# Editing a nanobody against the Pam3 plug protein gp18

The starting design is a 122-residue nanobody with no settled way of sitting on its target, the cyanophage baseplate Pam3 plug gp18 domain-containing protein. Nothing here is measured in a lab: structures and outcomes alike are computed predictions.

The target sequence, possibly a single domain: MNVFNVVDYADQQFGTIINGRRVTIRLRYNGTNDRWSFDLSIDDLPVLTGRRIVTGVDLLKPFNFGLGAIFAVAVTPGAVPDRAALPAGTVLLFQASDEEVEAAAA

The starting nanobody: QVQLQESGGGLVQPGGSLRLSCAASGFTFSNSFMYWVRQAPEKGLEWVSTIGAGDGSTYYKDSVKGRFTVSRDNAKNTLYLQMNSLKPEDAAQYYCARFDFIDPYPFGGAYRGQGTQVTVSS

Folding the sequences together gives this model.
Amino acid sequence: MNVFNVVDYADQQFGTIINGRRVTIRLRYNGTNDRWSFDLSIDDLPVLTGRRIVTGVDLLKPFNFGLGAIFAVAVTPGAVPDRAALPAGTVLLFQASDEEVEAAAA
Amino acid sequence: QVQLQESGGGLVQPGGSLRLSCAASGFTFSNSFMYWVRQAPEKGLEWVSTIGAGDGSTYYKDSVKGRFTVSRDNAKNTLYLQMNSLKPEDAAQYYCARFDFIDPYPFGGAYRGQGTQVTVSS
């Protein structure tokens, strides 16, 4: 599992290693829409661009990249992933492995 | 019914220590990702720490890293937060909470307890 540390900048990028591959996530906030989106690269190859961050769904569906799942989870009922919530951690952005998702489903 | 009950809060001086506990029932604790959040007066909830289910990986907000330690005892269905070197800014109501991938919540923090108060004053 990886919990992403979102800083208080509207455009940021961070990387981690998942299943032996370099994964890069770029977060971008659009002030016109009050929305965050992310781009995903695997071994420097862009595989997703402009994916909106919303709670309640696996943000990688319907694709199978072998990275498990990425979720945005509200820490409180009704929290939304707005400009302040991701940097404050009131909505968490994290990656869970396939094994972790399957164990939680069991 | 998912139930979470926090305890172990109290009044301490700056630099002191407390150990919070979270008793869990109504779900398979060992399969759940658990986290601590806190709320100071007139502020929103702030994430503090997360512990994973599988390998037990731990994650911390930068301001508490090195001072706080999250742990779990799956045999007792209990989550812990050891808080050392407490500062006035750590004073808050502390809650434990559960991630649930099986029942995807737009209701995330609906599975948190009533909280336990931590007060830090000289």

Residues are numbered sequentially along each chain, not by an antibody scheme. Every edit is made to the binder, within its antigen-binding loops, CDR1 to CDR3. Each candidate is built from and compared with the best design so far, called the template.

## CDR3 and CDR1

Is the P104S candidate predicted to be a stronger binder than the template, or a weaker one? A weaker one. Replacing proline with serine may loosen CDR3, but neither design docks convincingly, so contacts cannot explain the result. The starting design remains the template.

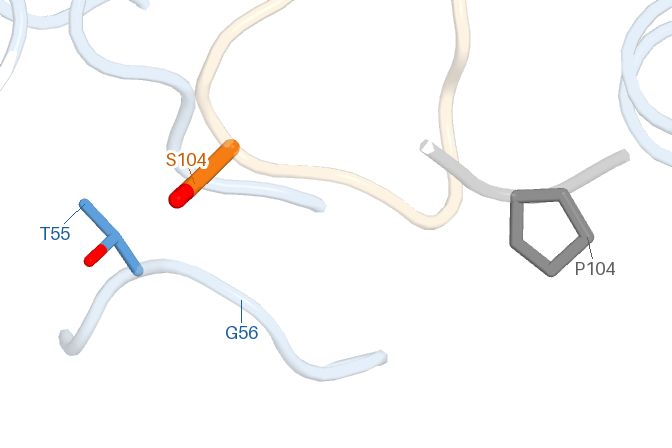
P104S near target T55 and G56, with the old binder laid onto the new pose, the old side chain gray, the new one orange and target residues blue. Each close-up shows one of several predicted models, with close polar atoms joined by dashes; only those that persist from model to model count as bonds in the text.

Would a candidate with F33G and Y35W bind better or worse? Better, by prediction, and a defined pose appears. In CDR1, W35 rests against target M1, L92 and F94, while G33 only grazes target M1 and E100. The broad indole ring plausibly suits this hydrophobic patch, and glycine may make room, but their contributions are not separated. Both edits enter the template.

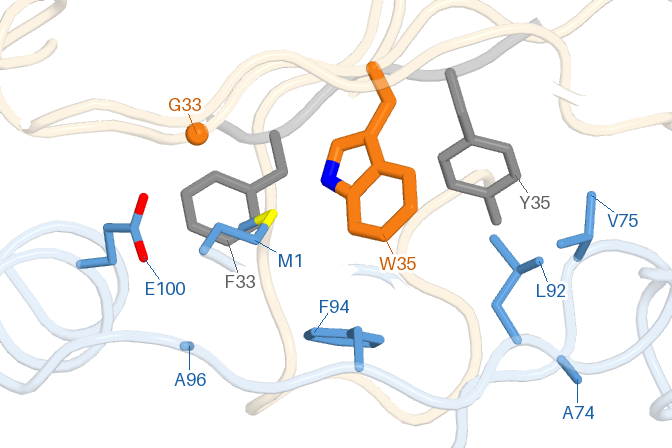
F33G and Y35W with target M1, A74, V75, L92, F94, A96 and E100.

Were the binder to carry F99L, how would it fare? Likely on par with the template. In CDR3, F99 leans on target F94, and leucine keeps that contact while reaching target M1. Binder W35 meanwhile trades target M1 for V73 and V75. A hydrophobic side chain without a ring seems sufficient here, but the edit is not kept.

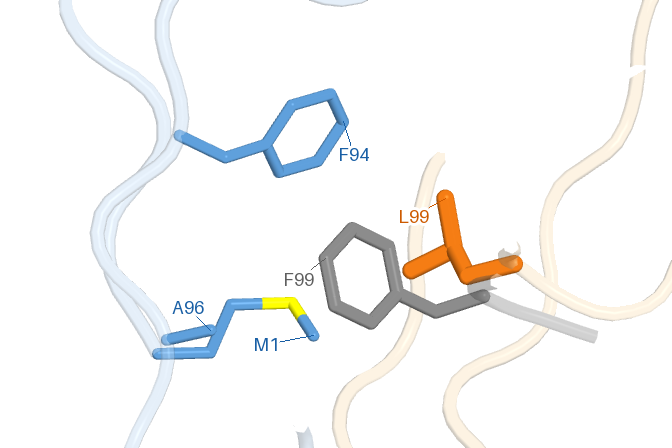
F99L with target M1, F94 and A96.

## CDR2 and CDR3

Would Y59L disrupt binding or help it? It is predicted to disrupt binding severely. This CDR2 tyrosine lies along target M1, N2 and V3, hydrogen bonding to N2 and the backbone of M1. Leucine's side chain cannot make such bonds, which may be why the candidate has no reliable placement. Y59 stays.

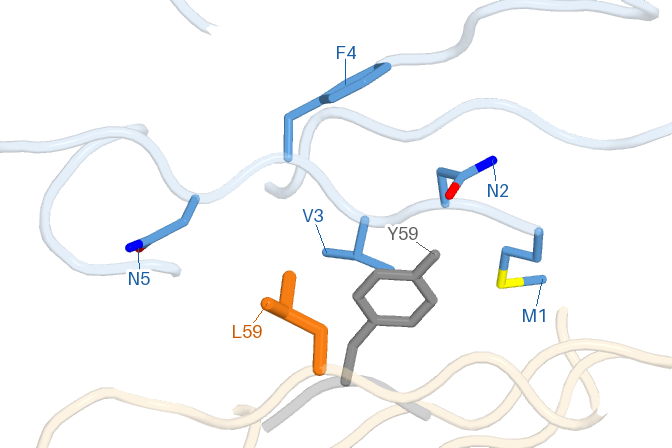
Y59L with target M1, N2, V3, F4 and N5.

What do F99W and D103S do to affinity? They raise it in the prediction, and both are carried forward. W99 extends the old contact with target F94 to F71 and V73, covering more of the hydrophobic strands. D103S removes a negative charge from CDR3, though neither residue there touches the target consistently. This candidate alone cannot say which edit matters.

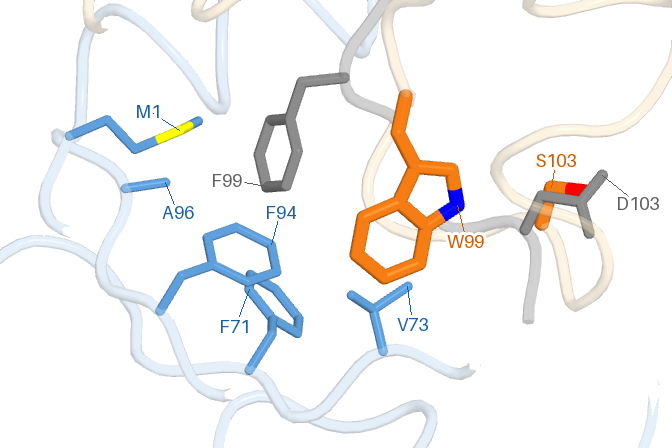
F99W and D103S with target M1, F71, V73, F94 and A96.

Do S57F and F107P improve, impair or maintain binding? They likely impair it greatly, and are dropped. In the template, S57 in CDR2 skims target M1 and F107 in CDR3 sits against target V75. With the edits, the pose becomes uncertain. Crowding at the target's N-terminus, the lost CDR3 ring or proline's backbone constraint could each be responsible.

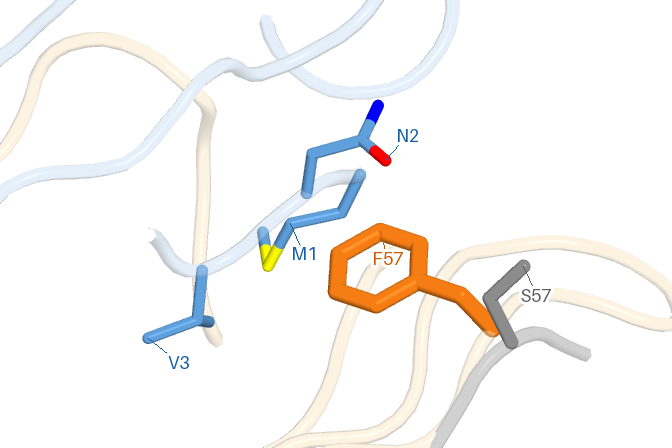
S57F near target M1, N2 and V3, with the candidate laid onto the earlier design's pose.

Does the reversal W99F make a stronger binder or a weaker one? Neither: predicted binding is equivalent, and the template keeps W99. Phenylalanine retains target F94 while giving up F71 and V73. Those extra contacts therefore seem to add little, which hints that D103S contributed to the earlier gain in a way the contacts do not show.

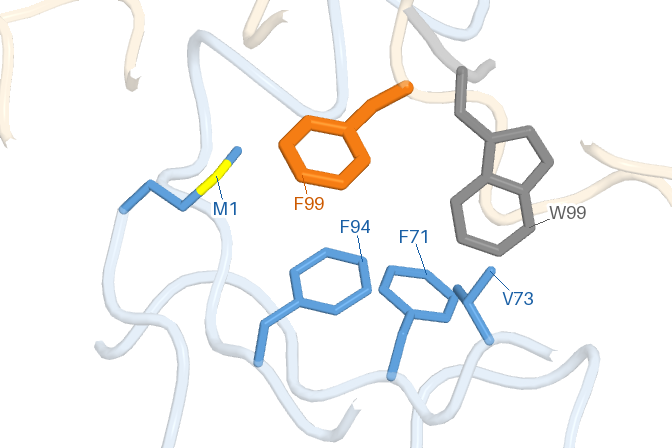
W99F with target M1, F71, V73 and F94.

## Around the target's N-terminus

Would the Y59T candidate bind better or worse than the template? Better, as modelled, and it becomes the new template. Threonine exchanges tyrosine's bonds to target M1 and N2 for one to the backbone of V3, which it also nestles against. Binder T50, S57 and W99 gain contacts with target M1, while binder L45, W47 and R98 each lose one elsewhere. The shorter side chain may let CDR2 settle closer.

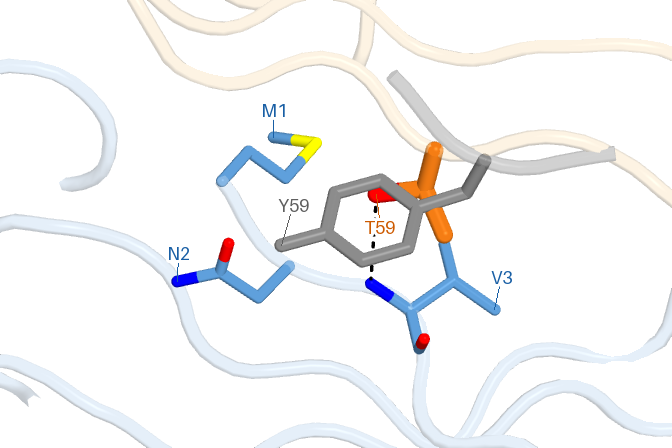
Y59T with target M1, N2 and V3.

How would a binder carrying W35Q and S57N fare? Likely far worse, so neither edit is kept. W35 covers target M1, L92 and F94, and S57 hydrogen bonds to target N2 and the M1 backbone, whereas the candidate finds no dependable position. Polar glutamine seems a poor match for that greasy patch, although the asparagine may share the blame.

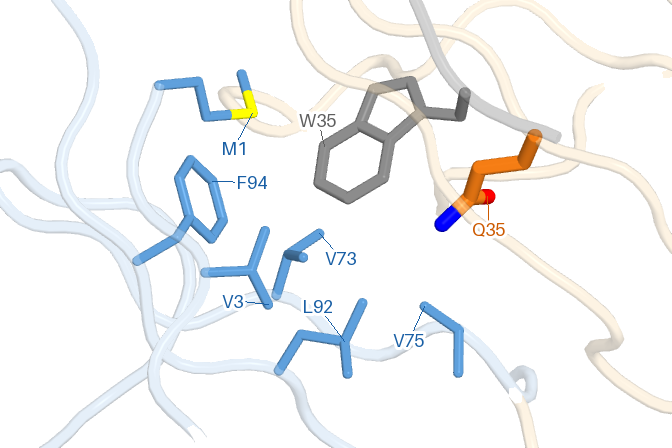
W35Q with target M1, V3, V73, V75, L92 and F94.

Would T59L enhance binding or disrupt it? The prediction is a major disruption, and T59 stays. Leucine touches target M1 and N2 but forfeits the backbone bond to V3, and binder A53 loses its bond to target E100. Leucine has now fallen well short of both tyrosine and threonine, suggesting that this position needs a hydrogen-bonding group.

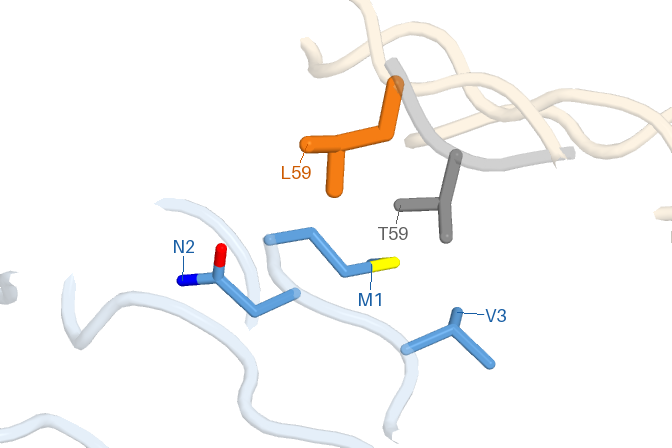
T59L with target M1, N2 and V3.

What does S57E do to affinity? Nothing meaningful: computed affinity holds steady. Serine's hydrogen bonds to target M1 and N2 give way to glancing contact from glutamate. Those bonds appear dispensable, unlike the one made by nearby binder residue 59. The template keeps S57.

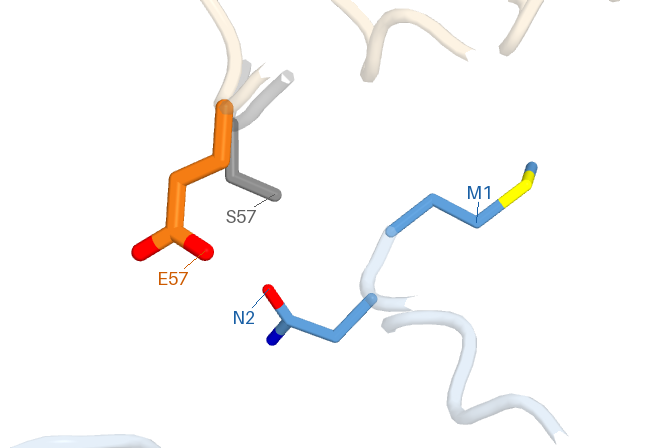
S57E with target M1 and N2.

## Across the three loops

Does P104S improve, impair or maintain binding in the present template? It likely improves it, and is adopted. Neither proline nor serine holds a contact here, but binder W35 and F107 now reach target V73, and binder Y105 reaches target V75. A freer CDR3 may settle better once the rest of the binder has a foothold, which the starting design lacked when the same edit set it back.

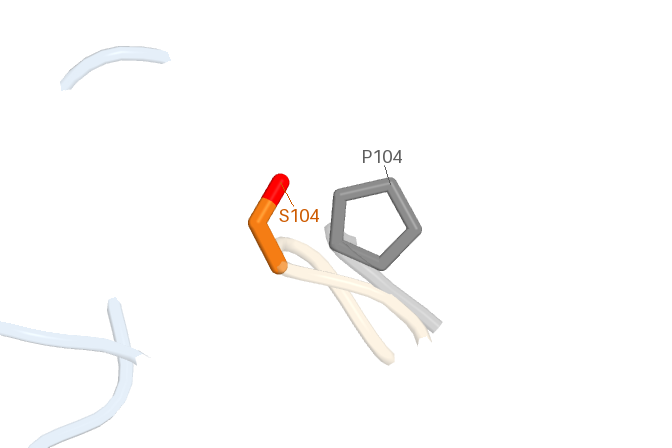
P104S, with no target residue close enough to be drawn.

Is a candidate with S32Y and T59Y a stronger binder or a weaker one? Much weaker, by prediction, and it is set aside. In CDR1, S32 only brushes target A103, whereas Y32 bonds to its backbone and also meets A104. Y59 recovers its bonds to target M1 and N2, but binder T50 and S57 lose contacts with M1. Undoing the helpful Y59T is a plausible cause, though S32Y is not tested alone.

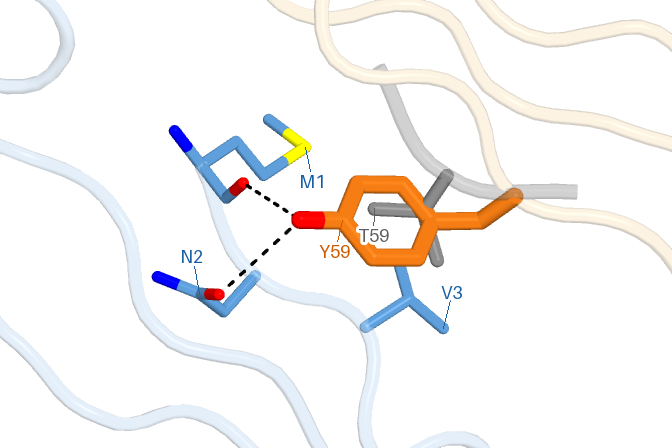
T59Y with target M1, N2 and V3.

Would the W35Y candidate bind better or worse? Far worse, the prediction says. W35 now spans target M1, V73, L92 and F94, and with tyrosine the binder cannot be placed with confidence. This single edit shows how much the template depends on tryptophan, probably because a smaller, more polar ring covers the patch poorly. W35 stays.

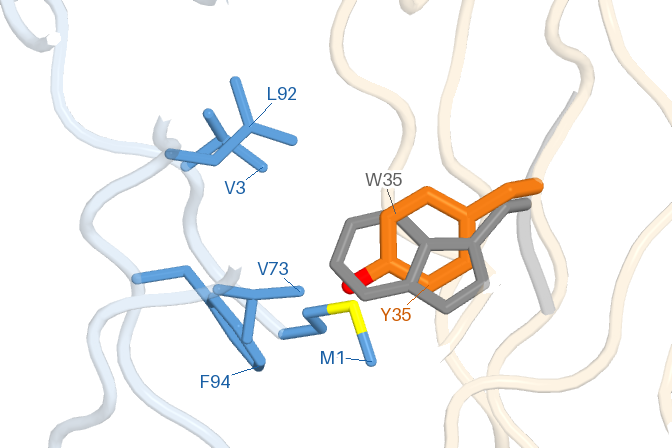
W35Y with target M1, V3, V73, L92 and F94.

Were the binder to carry T59Y and P106L, how would it fare? Likely much worse, leaving the template unchanged. T59 bonds to the backbone of target V3 and P106 in CDR3 rests on target V73, but the candidate has no clear docking arrangement. Added bulk in CDR2, a reshaped CDR3 or both could be the reason.

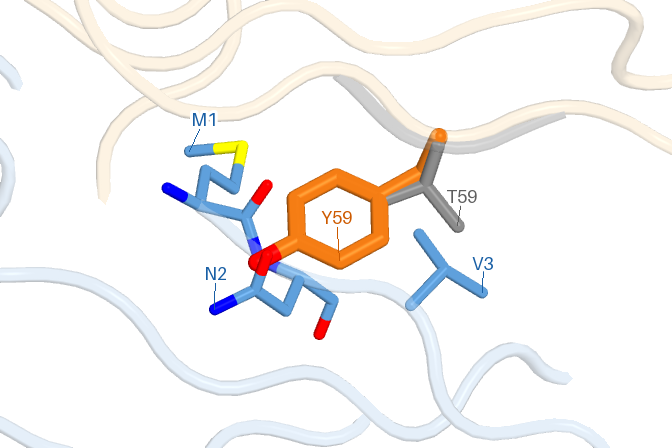
T59Y near target M1, N2 and V3, with the candidate laid onto the earlier design's pose.

Would T59Y with I102G disrupt binding or strengthen it? Modelled binding is badly disrupted, and both are discarded. Y59 again bonds to target M1 and N2 instead of V3. In CDR3, glycine gives up isoleucine's contact with target A105 and only skirts G56 and F71. Binder W35 and W99 also lose contacts, and the damage cannot be assigned to either edit alone.

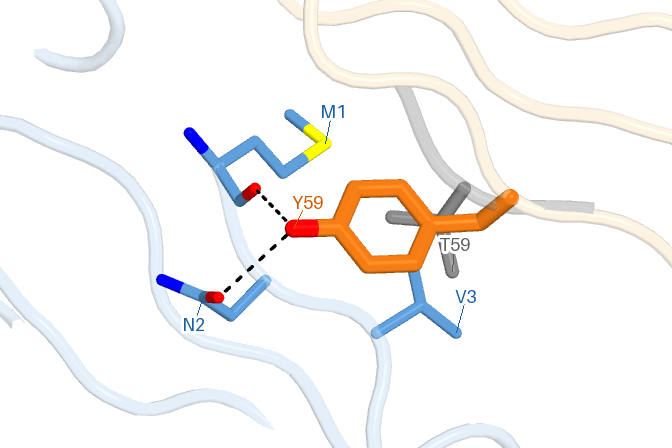
T59Y with target M1, N2 and V3.

## Along CDR3

What does R98F do to affinity? It sharply lowers the predicted affinity, so R98 stays. This arginine at the base of CDR3 makes only faint contact with target A103, A104 and A106, yet phenylalanine leaves the pose unresolved. The contacts do not explain so large a loss, though arginine may help shape the loop.

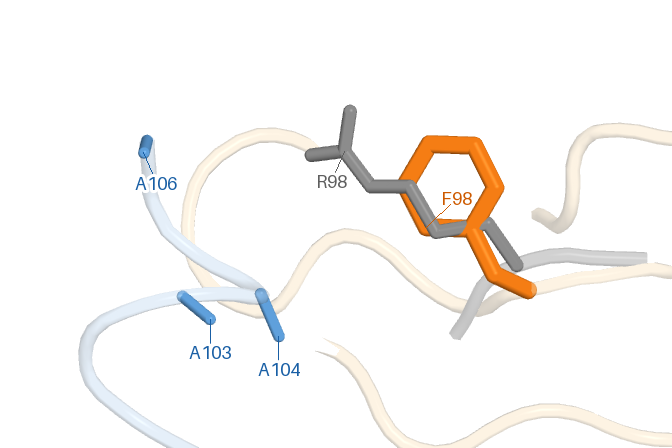
R98F near target A103, A104 and A106, with the candidate laid onto the earlier design's pose.

Does Y105P improve, impair or maintain binding? It likely impairs it severely, and is not kept. Y105 lies along target A74, V75, T76 and P77 and hydrogen bonds to the V75 backbone. Proline, lacking both a broad ring and a hydrogen bond donor, merely grazes target G56. The binder shifts, and even T59 loses its bond to target V3, suggesting that Y105 helps position the whole interface.

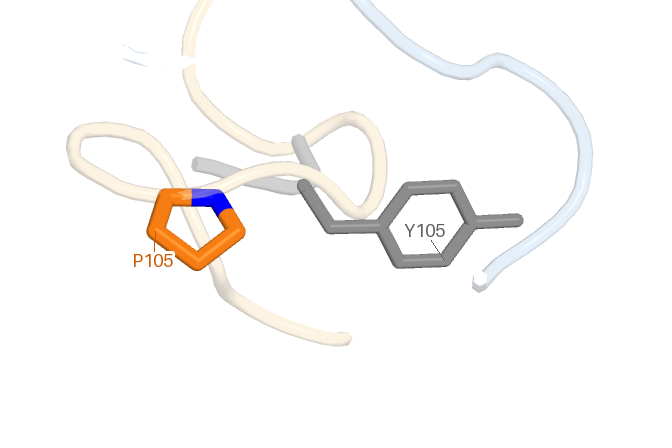
Y105P, with the old binder laid onto the new pose and no target residue close enough to be drawn.

## The whole interface

The best design carries F33G, Y35W, Y59T, F99W, D103S and P104S. It is predicted to bind far better than the start, with moderate confidence in the modelled interface.

Its sequence: QVQLQESGGGLVQPGGSLRLSCAASGFTFSNSGMWWVRQAPEKGLEWVSTIGAGDGSTTYKDSVKGRFTVSRDNAKNTLYLQMNSLKPEDAAQYYCARWDFISSYPFGGAYRGQGTQVTVSS

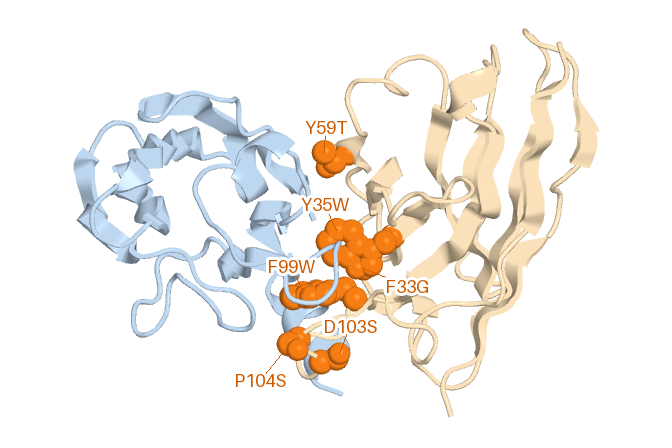
The final complex, with the target pale blue, the binder pale orange and side chains that differ from the start as orange spheres.

The predictions favor a binder that covers the target's hydrophobic strand residues F71, V73, L92 and F94, and hydrogen bonds to the backbone around them. Binder position 35 wants tryptophan. Position 99 is more forgiving, with tryptophan, phenylalanine and leucine all serving where tried. At 59, threonine bonded to target V3 is preferred to tyrosine, while position 57 accepts serine or glutamate.

In CDR3, the predictions favor tyrosine at 105 along target A74 to P77, arginine at 98 and, once a pose is established, serine at 104. Binder P106 and F107 add nonpolar cover around target V73, and binder F101 and I102 meet the target's C-terminal helix, although none of these four is tested alone.

The edits to avoid, by the same predictions, are tyrosine at 35, leucine at 59, phenylalanine at 98 and proline at 105.